# Minibinder variants against a bacterial Fur family transcriptional regulator

The target is a bacterial Fur family transcriptional regulator.

Target sequence: MGAPKKHPSDAARSLLRQARLRCTPARVAVLEHIMAVGGPRTHAEVADALADRGFDRATIYRNLTELTEAKIFSRVELGDHVWRFEMRHGGVAEHPHFLCTSCGEVSCLDDVDVAITPKPGAGPAGRSVKKADVTGSRRRGIRSVSEVLLKGTCEQCD

Starting binder sequence: SLKYFKKFYKEYANDEDFKDFIEDLIEYPDSEKESKRDFKDLLQFYPDARKYKNELIDDFLEYYRELIKRLQ

Predicted complex (target, then binder):
Amino acid sequence: MGAPKKHPSDAARSLLRQARLRCTPARVAVLEHIMAVGGPRTHAEVADALADRGFDRATIYRNLTELTEAKIFSRVELGDHVWRFEMRHGGVAEHPHFLCTSCGEVSCLDDVDVAITPKPGAGPAGRSVKKADVTGSRRRGIRSVSEVLLKGTCEQCD
Amino acid sequence: SLKYFKKFYKEYANDEDFKDFIEDLIEYPDSEKESKRDFKDLLQFYPDARKYKNELIDDFLEYYRELIKRLQ
């Protein structure tokens, strides 16, 4: 006897109930959509995708905001001055993202690591770094990284 | 009392979305403000009920207040 197959709405409802949110049709629809697309989406994109479901655009926005407040979504800023919503990644504050500058598509790079490697010979063994004069400066070091965004051309573009 | 909400309840008692809402309302009671908002959003899914929207909301809030009273 095999377990019954899970419907997509079953997973969404379970997440809502774990967050102590009630399962309204709009809330389930917004959550299912973001779960299915696998990457950041704007309010307009979500509203357009759900346009035939009969929910007004203000209801879609309210639910995107509420799911962010409940820590089911994260709101991300990707350097193009457009806010997007995506599934929150289990306590990890950041993922690399890729923005195609030709078509505007954004994706999460959940399947890669980004490594930053110093160039050979870029740092002498001593940690002394001489500064230029008062008006010139060397680049400051990085204490922490909160976001990694890669920009380029996706496979669908040339 | 509660005539519009009771009629709505009987009509949609087997509707999955309404059942989910009622089950969650009982399991996860929240503020009256949040419950009102959730019920208003739910009603968008039931266009036939829109002509009694205000009466339904008023009835629902009375139902909700009694529900919370019993759960305490």

Every structure and outcome here reflects a computer prediction of the interface, not a laboratory measurement.

## Step 1: F21E/Q44V/F45I

In the starting binder, our first incumbent, F21 on helix 2 rests against target T24. On helix 3, binder Q44 hydrogen-bonds to target T59, and binder F45 lies against target P25 and F55.

Consider F21E/Q44V/F45I, which is predicted to worsen binding greatly. No reliable bound arrangement emerges, so there are no new contacts to read. Putting a charge where an aromatic ring meets the target is plausibly costly, but any of the three mutations could be responsible.

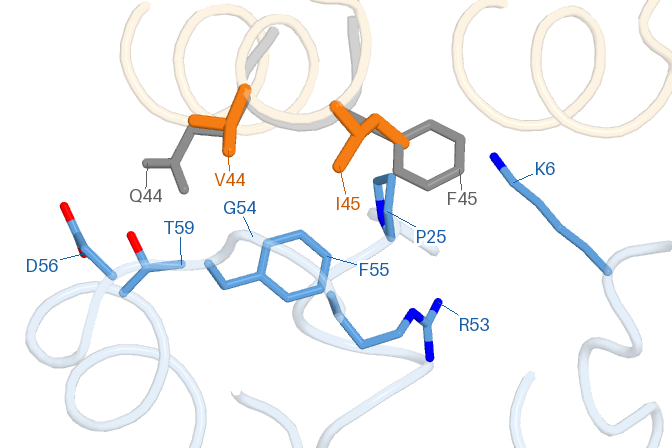
Q44V and F45I, with old side chains in gray, new ones in orange, and target residues including P25, F55 and T59 in blue. In every panel, a dashed line is a polar contact in that particular model; some don't hold up in repeat predictions, and the text doesn't count them.

## Step 2: D24W/D41W/F45I

Binder D24, on helix 2, forms a salt bridge with target R17, touches R22 and hydrogen-bonds to the backbone of C23. Binder D41, on helix 3, pairs with target R62 and touches T59, while binder F45 covers target P25 and F55.

With D24W/D41W/F45I installed, the design is expected to be an inferior binder, and its position on the target is uncertain. Two acids that paired with arginines disappear together, a likely penalty on such a positively charged surface.

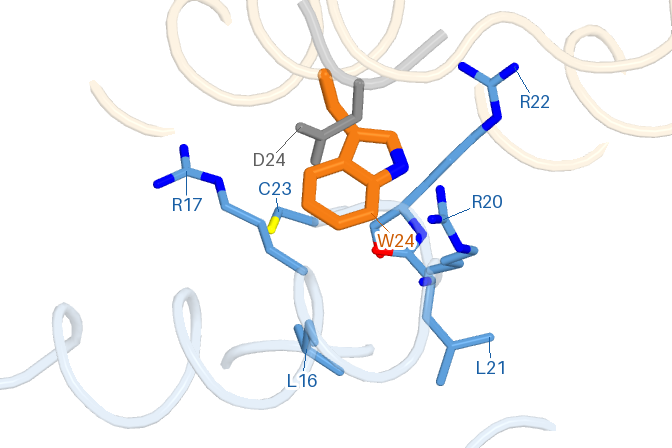
D24W beside target R17, R22 and C23.

## Step 3: Y28Q

Binder Y28 sits in the loop after helix 2. It leans on target R17 and R20, and its backbone hydrogen-bonds to target R22.

The binder is changed by Y28Q. What follows for predicted binding is impairment, with no well-defined complex. Glutamine has the same backbone, so the likely loss is the broad ring that lay against the target's arginines.

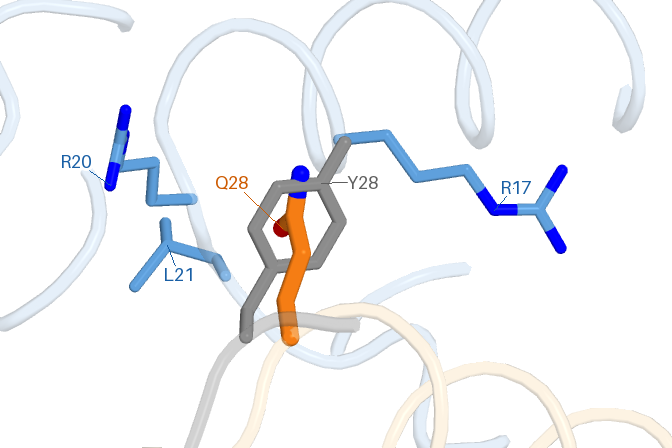
Y28Q beside target R17, R20 and L21.

## Step 4: D17Y/L25D/Q44Y

On binder helix 2, D17 makes a salt bridge with target R13 and touches P25, while binder L25 rests on target R22. Binder Q44 hydrogen-bonds to target T59.

Taken as a whole, the D17Y/L25D/Q44Y variant is predicted to bind far less tightly than the incumbent. It cannot be placed with confidence, so contacts offer no explanation. Remember that a result for three mutations is not a verdict on each one.

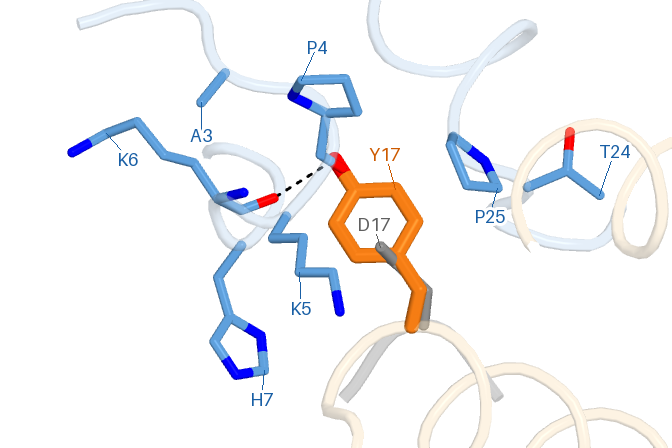
D17Y near target K6, H7, T24 and P25.

## Step 5: D24Y

This step changes only binder D24, the acid that engages target R17, R22 and the backbone of C23.

When D24Y is introduced, the modelled complex is much weaker and its geometry is unreliable. A single mutation lets us assign the effect to one position. Tyrosine cannot form the salt bridge, and it is probably too large to reproduce aspartate's close approach to the target backbone.

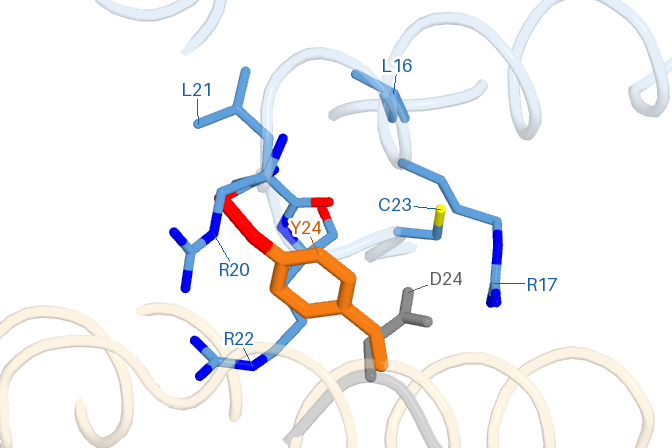
D24Y with target L16, R17, R22 and C23.

## Step 6: L25E/D38S/F45I

Binder D38, on helix 3, forms salt bridges with target R22 and R27 and touches T24, though it also lies near the target's acidic E66. Binder L25 contacts target R22, and binder F45 contacts target P25 and F55.

L25E/D38S/F45I weakens predicted binding and leaves no dependable structure. Losing an acid that serves two arginines is a reasonable suspect. F45I again appears only in company, so its own effect is unknown.

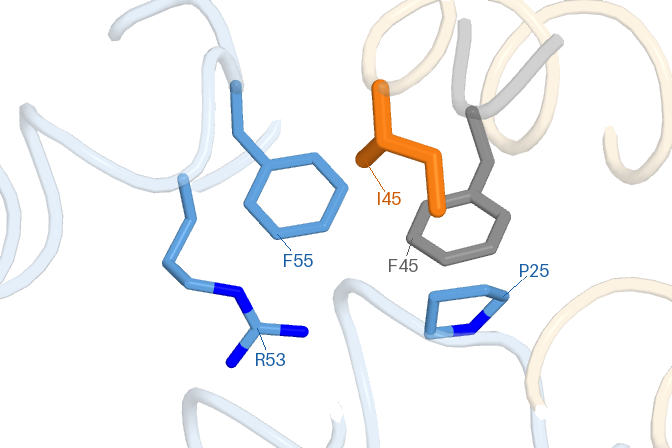
F45I with target P25, R53 and F55.

## Step 7: D24V

Here valine, which is small, branched and nonpolar, replaces binder D24, the partner of target R17 and the C23 backbone.

Consider D24V, which is computed to worsen binding. The prediction settles on no clear placement. Since a compact replacement also loses, bulk is unlikely to be the whole problem: valine supplies neither a charge nor a side-chain hydrogen bond. The starting design remains the incumbent.

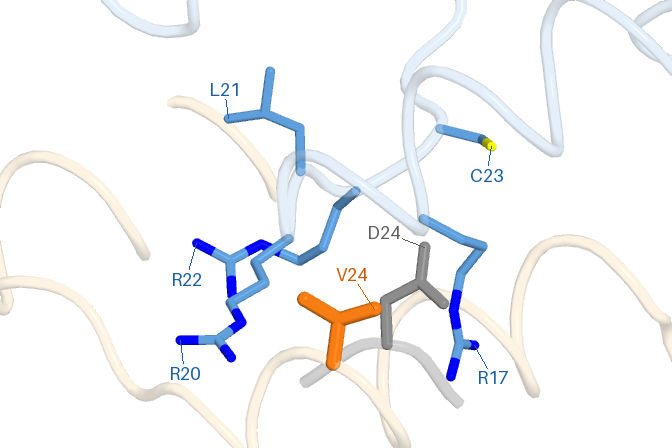
D24V near target R17, R22 and C23.

## Step 8: D17Y

Binder D17, which pairs with target R13 and touches P25, now becomes tyrosine with no accompanying mutations.

With D17Y installed, the design is predicted to be a superior binder, and it becomes the incumbent. The new ring nestles among target K6, H7, P8, P25 and V28. Binder E16 also gains contact with target H7, and binder E23 pairs with target R17.

Packing against prolines and valine apparently outweighs the lost salt bridge. This suggests that the trouble in step 4 involves L25D, Q44Y or both.

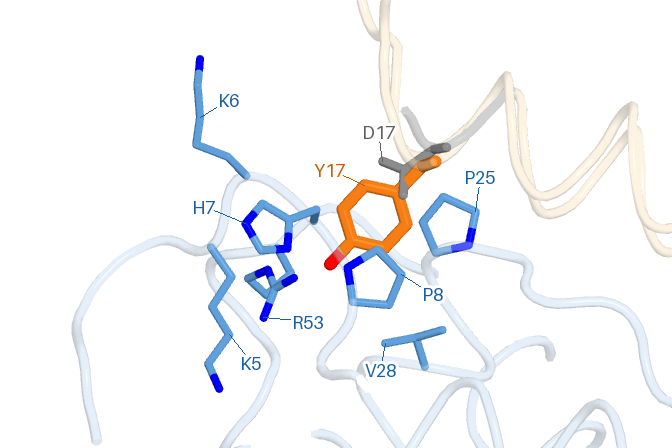
D17Y among target K6, H7, P8, P25 and V28.

## Step 9: D24R

With Y17 carried forward, binder D24 still engages target R17, R22 and the C23 backbone.

The binder is changed by D24R. What follows is a severe impairment of predicted binding, with no trustworthy bound structure. Reversing the charge probably turns attraction to the neighboring target arginines into repulsion.

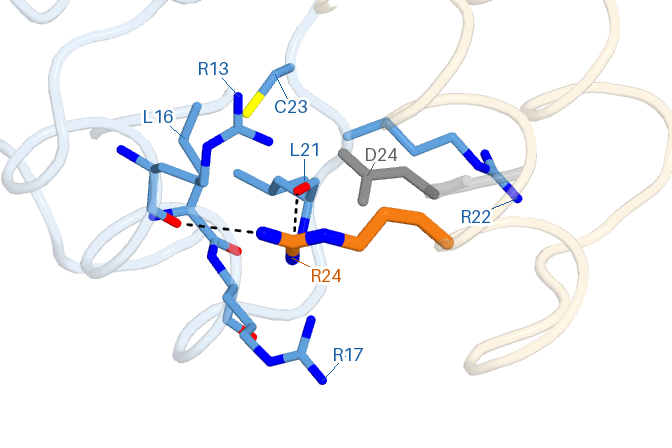
D24R with target R13, R17, R22 and C23.

## Step 10: D24W/D38E/L42V

Binder D24 pairs with target R17, and binder D38 with target R22 and R27. Binder L42, on helix 3, sits against target P25.

Taken together, D24W/D38E/L42V is expected to make the design bind far less tightly than the incumbent. Binder W24 spreads across target L16, R17, L21, R22 and C23, but without aspartate's salt bridge or backbone hydrogen bond. Binder D20 also loses its bridge to target R17. Binder E38 keeps both arginine partners, and binder V42 touches target T24 and P25.

The missing polar contacts around position 24 are the likeliest cause, although this variant does not isolate them. Touching more residues need not mean a better fit.

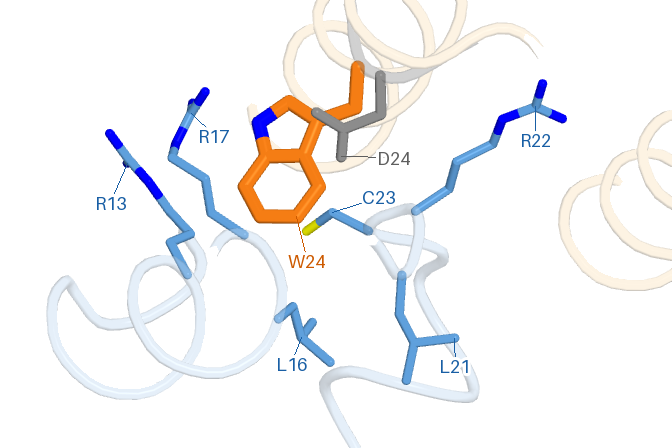
D24W among target L16, R17, L21, R22 and C23.

## Step 11: D24E/E34S/D38T

Binder D24 and D38 between them hold target R17, R22 and R27, whereas binder E34, on helix 3, only grazes target R22.

When D24E/E34S/D38T is introduced, the predicted complex is far weaker and poorly defined. Glutamate preserves the charge at position 24 but may overreach the backbone hydrogen bond, and threonine removes the charge at position 38. The three effects cannot be separated here.

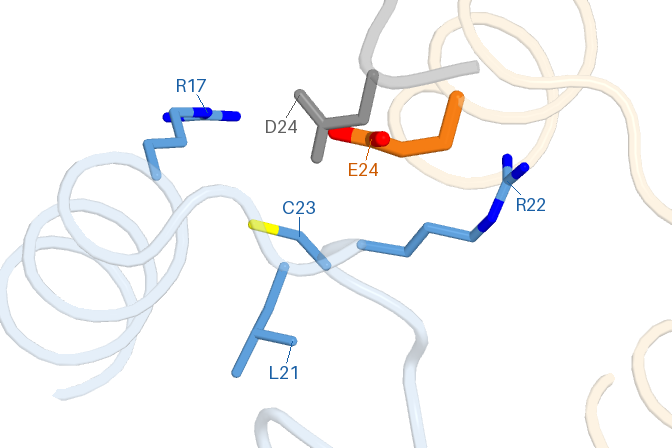
D24E beside target R17, L21, R22 and C23.

## Step 12: Q44K

In the incumbent, binder Q44 rests on target F55 and hydrogen-bonds to target T59 and D56, including the D56 backbone.

Q44K sharply weakens computed binding, and no convincing placement remains. Lysine might look attractive beside an aspartate, but its side chain can only donate hydrogen bonds. Glutamine's neutral amide both donates and accepts, which this site probably needs.

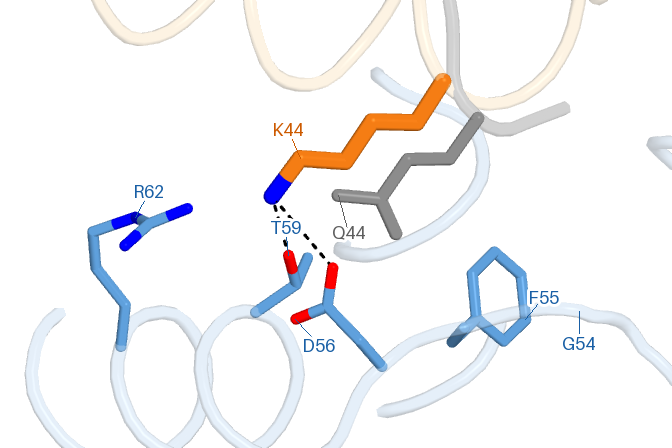
Q44K near target F55, D56, T59 and R62.

## Step 13: Y17W/Y28E/D38K

Binder Y17 occupies the patch around target P8 and P25. Binder Y28 lies against target R17 and R20, and binder D38 pairs with target R22 and R27.

Consider Y17W/Y28E/D38K, which is expected to worsen binding greatly. The new contacts cannot be established. Lysine facing two arginines is an obvious suspect, though the larger ring at position 17 and the lost packing at position 28 may contribute.

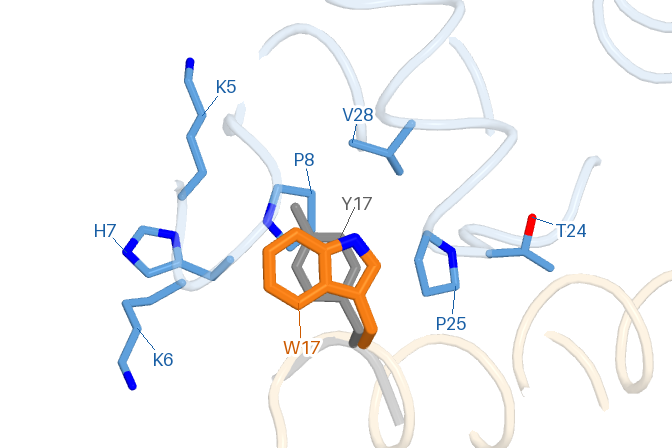
Y17W, with the variant laid onto the earlier design's pose, near target H7, P8, P25 and V28.

## Step 14: K19Q/S31D/Q44E

Binder K19, on helix 2, and S31, in the following loop, have no lasting contact with the target. Binder Q44 hydrogen-bonds to target D56 and T59.

As a set, K19Q/S31D/Q44E is predicted to leave the design bound far less tightly than the incumbent. Binder Q19 and D31 remain uninvolved. Binder E44 keeps hydrogen bonds to target T59 and the D56 backbone, but brings a negative charge beside that aspartate. Binder F21 shifts from target T24 to R22, and binder D41 loses a hydrogen bond to target T59.

Repulsion at position 44 is the simplest inference, although the other mutations also make the binder more negative.

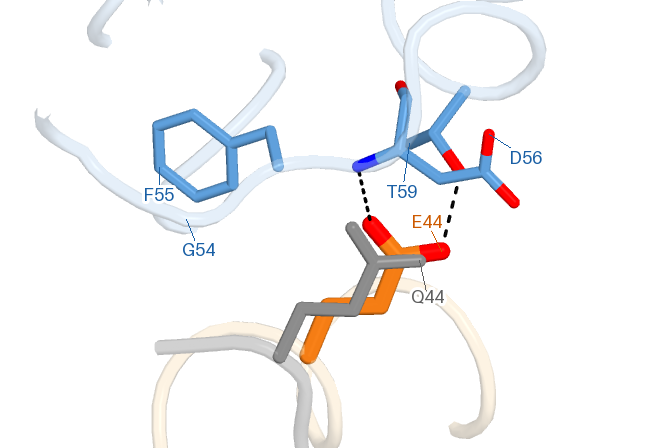
Q44E beside target G54, F55, D56 and T59.

## Step 15: E34S

Binder E34 lies at the margin of the interface, just brushing target R22. Serine makes this position shorter and uncharged.

The binder is changed by E34S. What follows is a large enhancement of predicted binding, and the incumbent now carries D17Y/E34S. Binder S34 still hardly meets target R22, while the backbone of binder P29 gains a hydrogen bond to that arginine.

The serine's own contacts do not explain so large an effect; perhaps it lets the nearby loop settle. The loss in step 11 now points toward D24E, D38T or both.

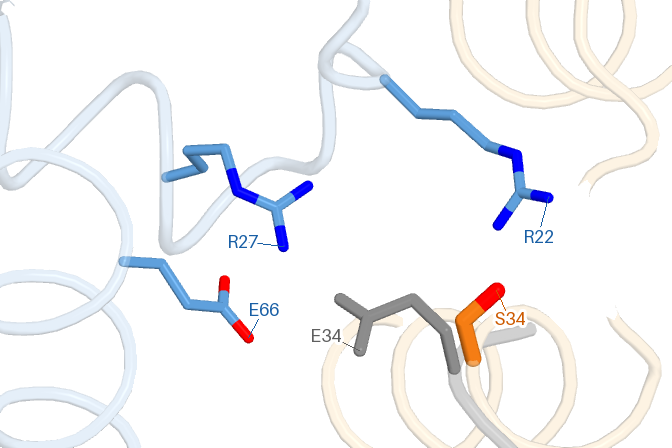
E34S with target R22, R27 and E66.

## Step 16: D20I

Binder D20, on helix 2, forms salt bridges with target R13 and R17.

Taken alone, the D20I variant is predicted to bind far less tightly than the incumbent. Isoleucine fits against target P8, R13 and C23, but the surrounding network rearranges. Binder E23 switches from target R17 to R13. Binder D24 also picks up target R13 and loses its hydrogen bond to the C23 backbone. Target T24 gains contact with binder Y17 and loses it with binder F21.

The new packing apparently fails to repay the disturbed polar contacts.

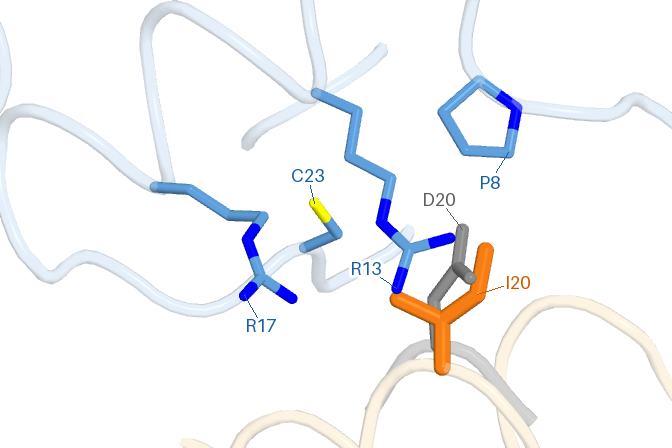
D20I among target P8, R13, R17 and C23.

## Step 17: D20I/Y28M/F45Y

The incumbent still has D20 paired with target R13 and R17. Binder Y28 touches target R20 and makes a backbone hydrogen bond to target R22, and binder F45 lies on target P25 and F55.

When D20I/Y28M/F45Y is introduced, the modelled complex is tighter, and all three mutations join the incumbent. Binder I20 makes the same contacts as in step 16. Binder M28 stretches along target R20, L21 and R22 and keeps the backbone hydrogen bond, while binder Y45 adds target K5 to the ring's partners.

Binder E23 again moves to target R13, but now binder E27 pairs with target R17, and binder D24 retains its bond to target C23. Hydrogen bonds from binder P29 to target R22 and from binder D41 to target T59 are lost.

Flexible methionine may help the region accommodate isoleucine, but its contribution cannot be separated from that of F45Y. The lesson is that a mutation that loses alone can belong to a winning combination.

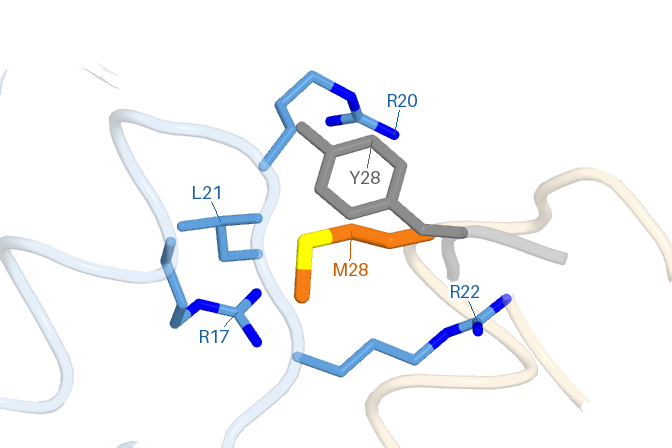
Y28M alongside target R17, R20, L21 and R22.

## Step 18: Y46M

Binder Y46, in the loop after helix 3, makes only glancing contact with target K5.

Y46M weakens predicted binding. Methionine finds no steady partner on the target. Farther away, binder F21 loses target T24, and binder D41 loses its contacts with target T59 and N63. The tyrosine may therefore act indirectly, by supporting the arrangement of the binding helices.

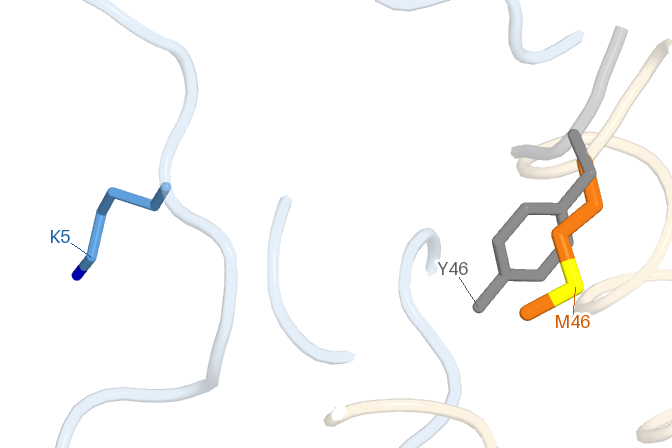
Y46M near target K5.

## Step 19: F21L/R37E/D41P

Binder F21 rests on target T24. On helix 3, binder R37 lies against target R62 despite their like charges, and binder D41 pairs with that arginine while contacting target T59 and N63.

Consider F21L/R37E/D41P, which is predicted to worsen binding greatly, leaving no credible bound arrangement. R37E might be expected to relieve repulsion, but proline removes the salt bridge at position 41 and tends to distort helices. That could overwhelm any benefit, and losing the ring at position 21 may add to the cost.

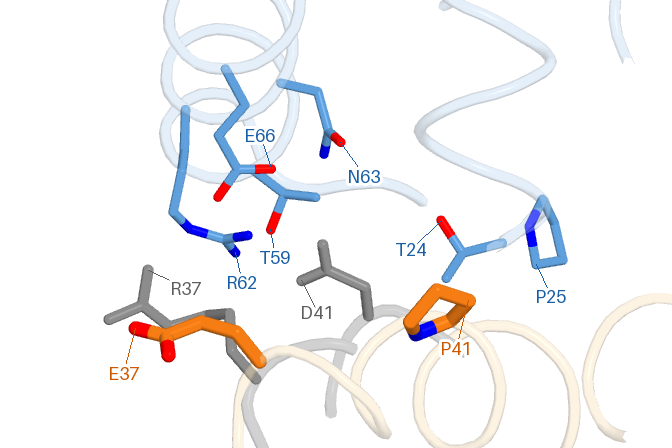
D41P and R37E, with the variant laid onto the earlier design's pose, near target T59, R62, N63 and E66.

## The final design

The overall best is the step 17 design, which carries D17Y/D20I/Y28M/E34S/F45Y and is predicted to bind far better than the start.

Final binder sequence: SLKYFKKFYKEYANDEYFKIFIEDLIEMPDSEKSSKRDFKDLLQYYPDARKYKNELIDDFLEYYRELIKRLQ

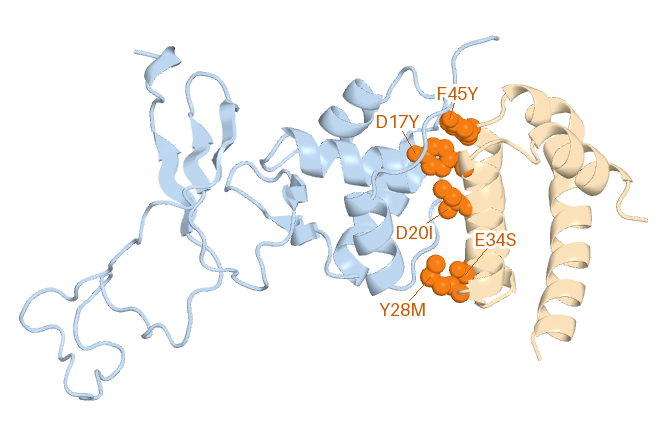
The whole final complex, with the target in pale blue, the binder in pale orange, and side chains that differ from the start as orange spheres.

## What this target wants from a binder

The predictions favor well-placed acids facing the target's arginines. Binder D24 is the clearest case, combining a salt bridge to target R17 with a hydrogen bond to the C23 backbone, and every variant that replaces it fares worse. Binder D38, facing target R22 and R27, and binder D41, facing target R62, also look worth keeping, though that evidence comes from combined mutations.

Around these charges, the predictions favor aromatic and nonpolar packing. Tyrosine at binder position 17 suits the patch around target P8 and P25, while binder F21, L42 and Y45 cover target T24, P25 and F55. Binder I20, M28 and Y45 are supported only as a set. Elsewhere on the binder, the preferred choices are neutral glutamine at 44, small serine at 34 and tyrosine at 46.

The predictions argue against a charge of either sign at binder position 44, positive residues at 24 or 38, glutamine or glutamate at 28, isoleucine at 20 on its own, and probably proline within helix 3. They favor added packing where the existing polar anchors survive.